# Designing a nanobody against a RelE/StbE family toxin

The target was a bacterial mRNA interferase toxin of the RelE/StbE family, from a type II toxin-antitoxin system.

Target sequence: MLKIRYSSRFKKDFKAIVKRGYDVKLLEEVLNLLVQEKVLPQKYLDHPLTGNYAGHRECHITPDWLLIYKIEGDILILSLTRTGTHSDLY

Starting nanobody, numbered sequentially: QVQLVESGGGLVQAGGSLRLSCAASGSISSDALVGWYRQAPGKQRELVAAIDMYDFIIYADSVKGRFTLSRDNAKNTVYLQMNSLKPEDTAVYYCNVFGDREYWGQGTQVTVSS

All structures and binding outcomes here were computed, not measured.

## The target's first strand and neighboring helices

The first mutant combined L to Q at binder position 33 (CDR1) with F to W at position 98 (CDR3). It far outperformed the starting design in silico and became the best design so far. L33 had rested against the target's K3, whereas Q33 packed against target I4 and hydrogen-bonded to its backbone. W98 kept the phenylalanine's contacts with target K3 and I77 and added I4.

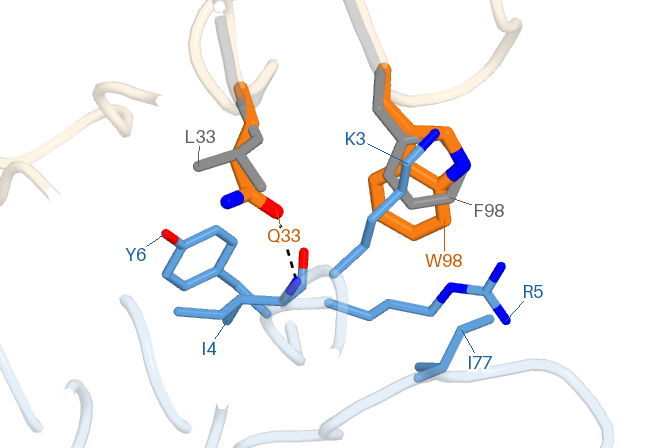
Mutations at positions 33 and 98 near target K3, I4 and I77, with old side chains gray, new ones orange and target residues blue. Dashes in these pictures mark polar contacts in a single prediction; the text follows the consensus of the predictions, so the two can differ.

Changing F to Y at position 56, in CDR2, made predicted affinity much lower. F56 had nestled among target F14, V24, L27, E28 and L31. Tyrosine lost F14, V24 and L27, instead touching I4 and hydrogen-bonding to the N32 backbone. Its hydroxyl probably suited this largely nonpolar patch poorly.

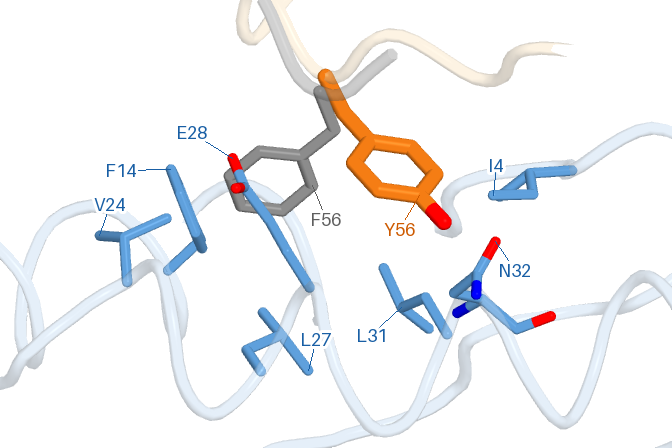
F to Y at position 56, with target F14, L27, L31 and N32.

Nearby, Y to S at position 54 was predicted to be very damaging. The tyrosine had lain against the target's aromatic Y6, F10 and F14. The mutant could not be placed reliably, but serine was presumably too small to cover that surface.

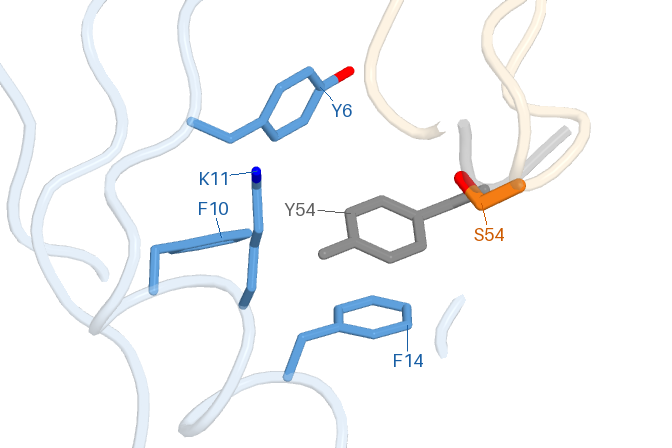
Y to S at position 54, overlaid on the earlier pose, beside target Y6, F10 and F14.

With F to L at position 56, the nanobody underperformed the best design so far in silico. Leucine still reached target V24, L27 and E28, but not F14 or L31. Hydrophobicity alone apparently could not replace a broad, flat ring.

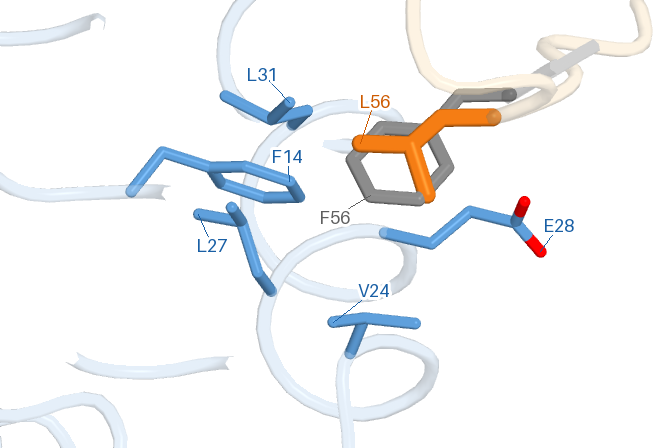
F to L at position 56, among target F14, V24, L27, E28 and L31.

The mutation D to R at position 55 was predicted to diminish binding. Both side chains only grazed target E28, so the positive charge gained no salt bridge. Contacts shifted elsewhere without clearly explaining the decline.

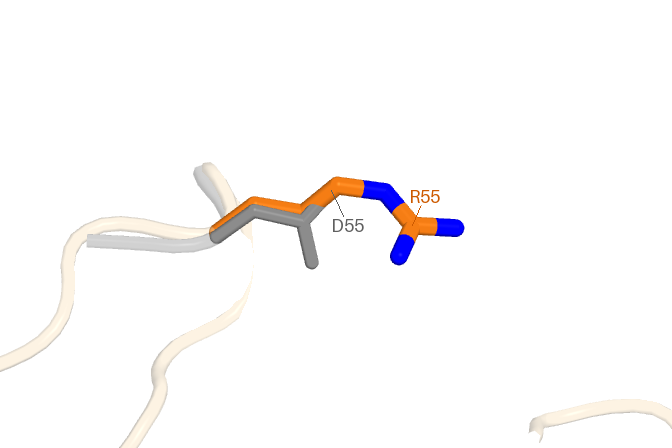
D to R at position 55, with no target residue near enough to draw.

## Around the target's K3 and K11

Reverting W to F at position 98 was predicted to be tolerated, with little change, and W98 stayed. Phenylalanine touched target K3 and I77 and traded I4 for R5. Since either ring served, Q33 likely supplied most of the first mutant's gain, perhaps because its amide could pair with exposed strand backbone.

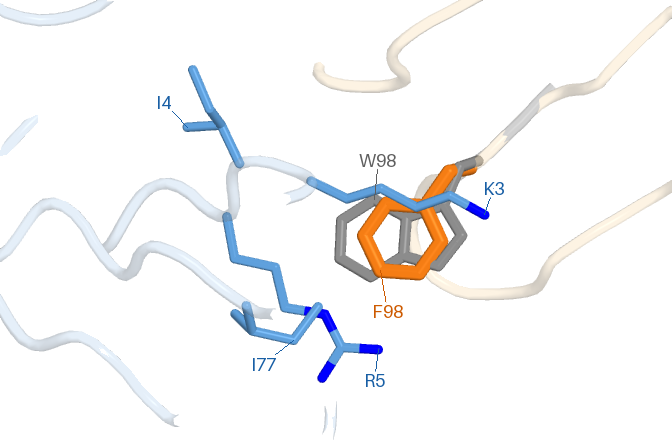
W to F at position 98, near target K3, I4, R5 and I77.

Predicted affinity was lower after M to E at position 53, in CDR2. Methionine had packed against target Y6 and K11, while glutamate formed a salt bridge with K11 and left Y6. An exposed ion pair, competing with water, may not have repaid the lost packing.

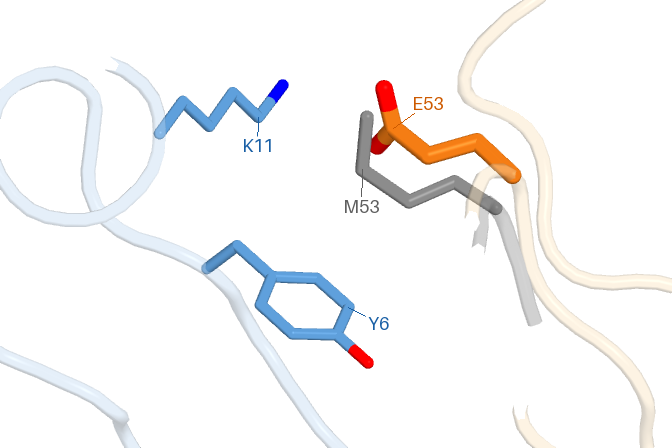
M to E at position 53, beside target Y6 and K11.

In CDR1, D to Y at position 31 was predicted to diminish binding sharply. Aspartate had packed against target K11 and paired with its charge, whereas tyrosine found no lasting contact. The binder's Q33 also lost its hydrogen bond to target I4, suggesting that the bulky ring disturbed the surrounding fit.

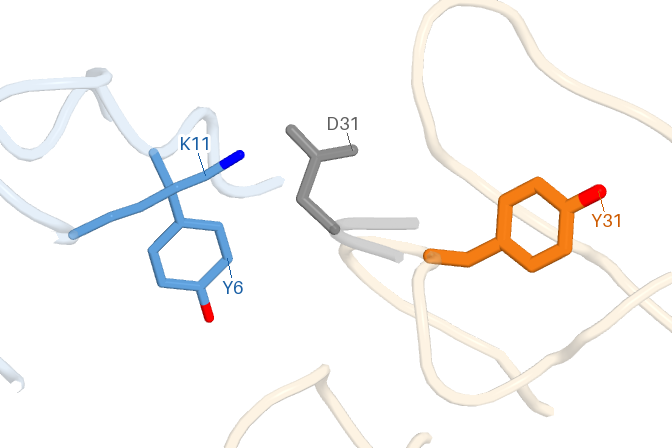
D to Y at position 31, near target Y6 and K11.

A double mutant, F to L at position 56 with E to Q at position 102 (CDR3), badly underperformed in silico. It removed the ring from the target's helical patch and the charge that had paired with target K3, and its pose was uncertain. L56 alone had cost less, hinting that the salt bridge mattered, although Q102 was never tried separately.

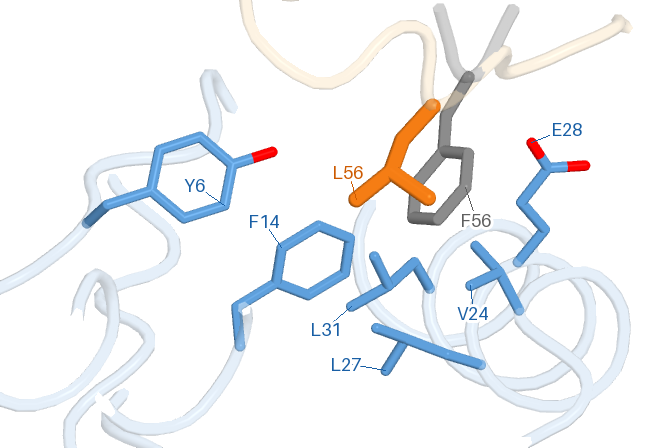
F to L at position 56, with target F14, V24, L27 and L31.

## CDR1 and CDR2 around the target's Y6

The mutation D to S at position 52, in CDR2, was predicted to boost binding, and this mutant became the best design so far. Serine kept the hydrogen bond to target Y6 without aspartate's packing against it. The binder's Q33 gained a hydrogen bond to the target's L2 backbone and contact with K3, while framework L47 reached target Q36. A smaller, neutral residue may have let the interface settle differently. Binder D31 lost its salt bridge and binder Y54 its contact with target F10, so neither interaction appeared essential.

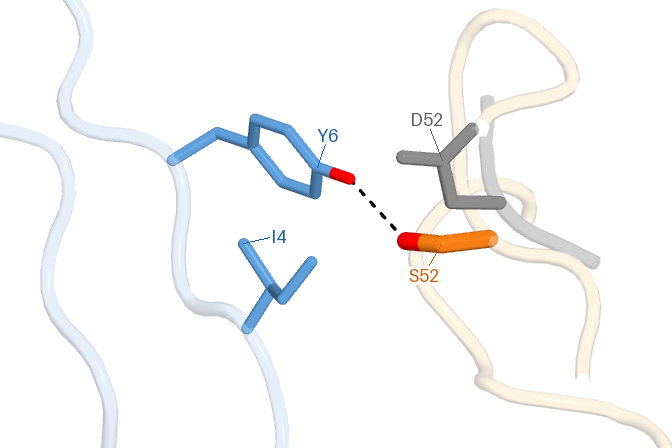
D to S at position 52, beside target I4 and Y6.

Together, Q to L at position 33 and V to M at position 34 gave far lower predicted affinity. No dependable pose emerged. A leucine side chain could not reproduce Q33's hydrogen bonds to the backbone of target L2 and I4, a plausible cause. V34 had made no persistent target contact, but methionine's share of the loss remained unknown.

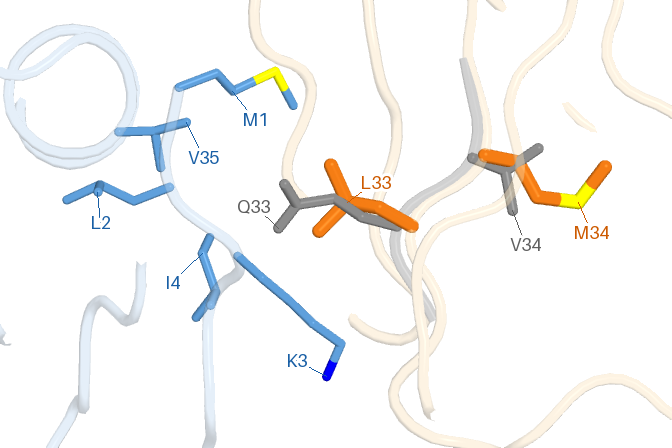
Q to L at position 33 and V to M at position 34, overlaid on the earlier pose, near target L2, K3 and I4.

Tried again with S52 present, F to Y at position 56 was predicted to be highly damaging. F56 now sat against target Y6, F14, L27, E28 and L31. The mutant's placement was unresolved, but the outcome again suggested a poor site for a hydroxyl.

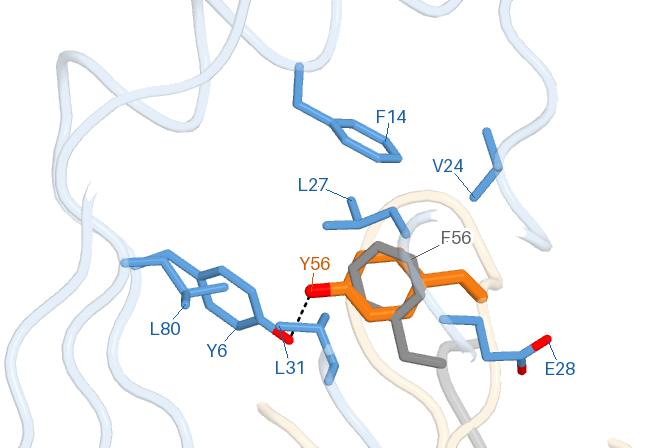
F to Y at position 56, among target Y6, F14, L27 and L31.

Pairing S to D at position 30 (CDR1) with F to Y at position 56 also left predicted affinity much lower. S30 had lacked any stable target contact, and this mutant likewise had no trustworthy pose. Tyrosine at the helical patch could account for the loss, leaving aspartate's own effect unclear.

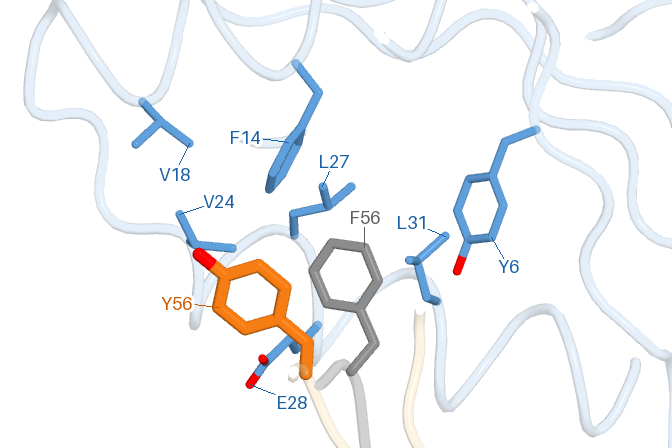
F to Y at position 56, near target F14, V18, L27 and L31.

## CDR2 along the target's helices

Swapping I to L at position 57 left predicted affinity essentially unchanged, and I57 was retained. Its backbone had hydrogen-bonded to target E28 and N32, and leucine kept the bond to E28. Because the main chain made these contacts, a similar side chain probably mattered little.

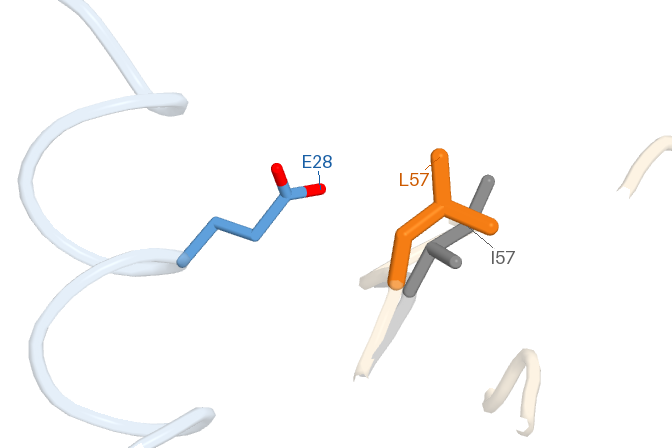
I to L at position 57, beside target E28.

The mutant with Y to F at position 54 strongly underperformed in silico. Phenylalanine held on to target F14 but lost Y6, and the binder's Q33 lost its contacts with target L2 and K3. Tyrosine's hydroxyl may have helped position the ring, though no hydrogen bond from it was evident to explain so large a drop.

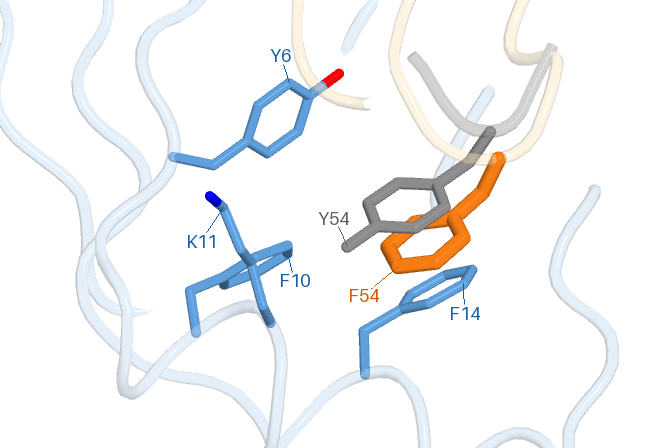
Y to F at position 54, with target Y6, F10 and F14.

The mutation Y to S at position 59 was predicted to be tolerated, with no clear gain, so Y59 remained. Of its backbone hydrogen bonds to target N32 and Q36, serine preserved the one to N32. New packing by binder I58 and W98 may have offset losses at binder Q33 and L47.

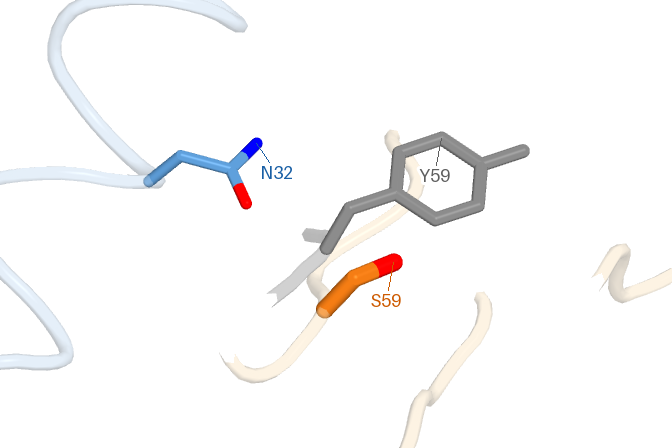
Y to S at position 59, beside target N32.

## What this target wants from a binder

The best design overall carried Q33, S52 and W98, and far outperformed the starting nanobody in silico, with a confidently modelled interface.

Final sequence: QVQLVESGGGLVQAGGSLRLSCAASGSISSDAQVGWYRQAPGKQRELVAAISMYDFIIYADSVKGRFTLSRDNAKNTVYLQMNSLKPEDTAVYYCNVWGDREYWGQGTQVTVSS

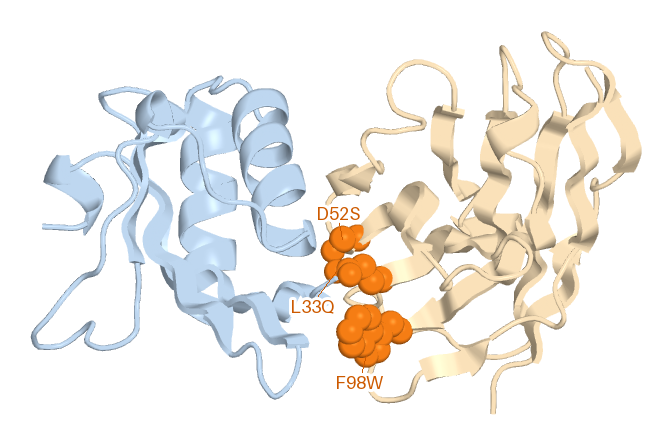
The final complex, with the target pale blue, the binder pale orange and mutated side chains as orange spheres.

Along the target's first strand, the predictions favored glutamine at binder position 33 to hydrogen-bond with the backbone, and an aromatic ring, W or F, at 98. Around target Y6, they favored a small, neutral hydrogen-bonding residue at binder position 52 and methionine's nonpolar packing at 53. Against the helices, they called for tyrosine at 54 and phenylalanine at 56, which were not interchangeable. Binder positions 57 and 59 contributed through their backbones and accepted the substitutions tried. Binder L47, I58 and D61 added packing and a salt bridge to target K38, but were never varied.

The predictions argued against shrinking either ring at binder positions 54 and 56, removing the hydroxyl at 54 or adding one at 56, and placing tyrosine at 31, glutamate at 53 or arginine at 55.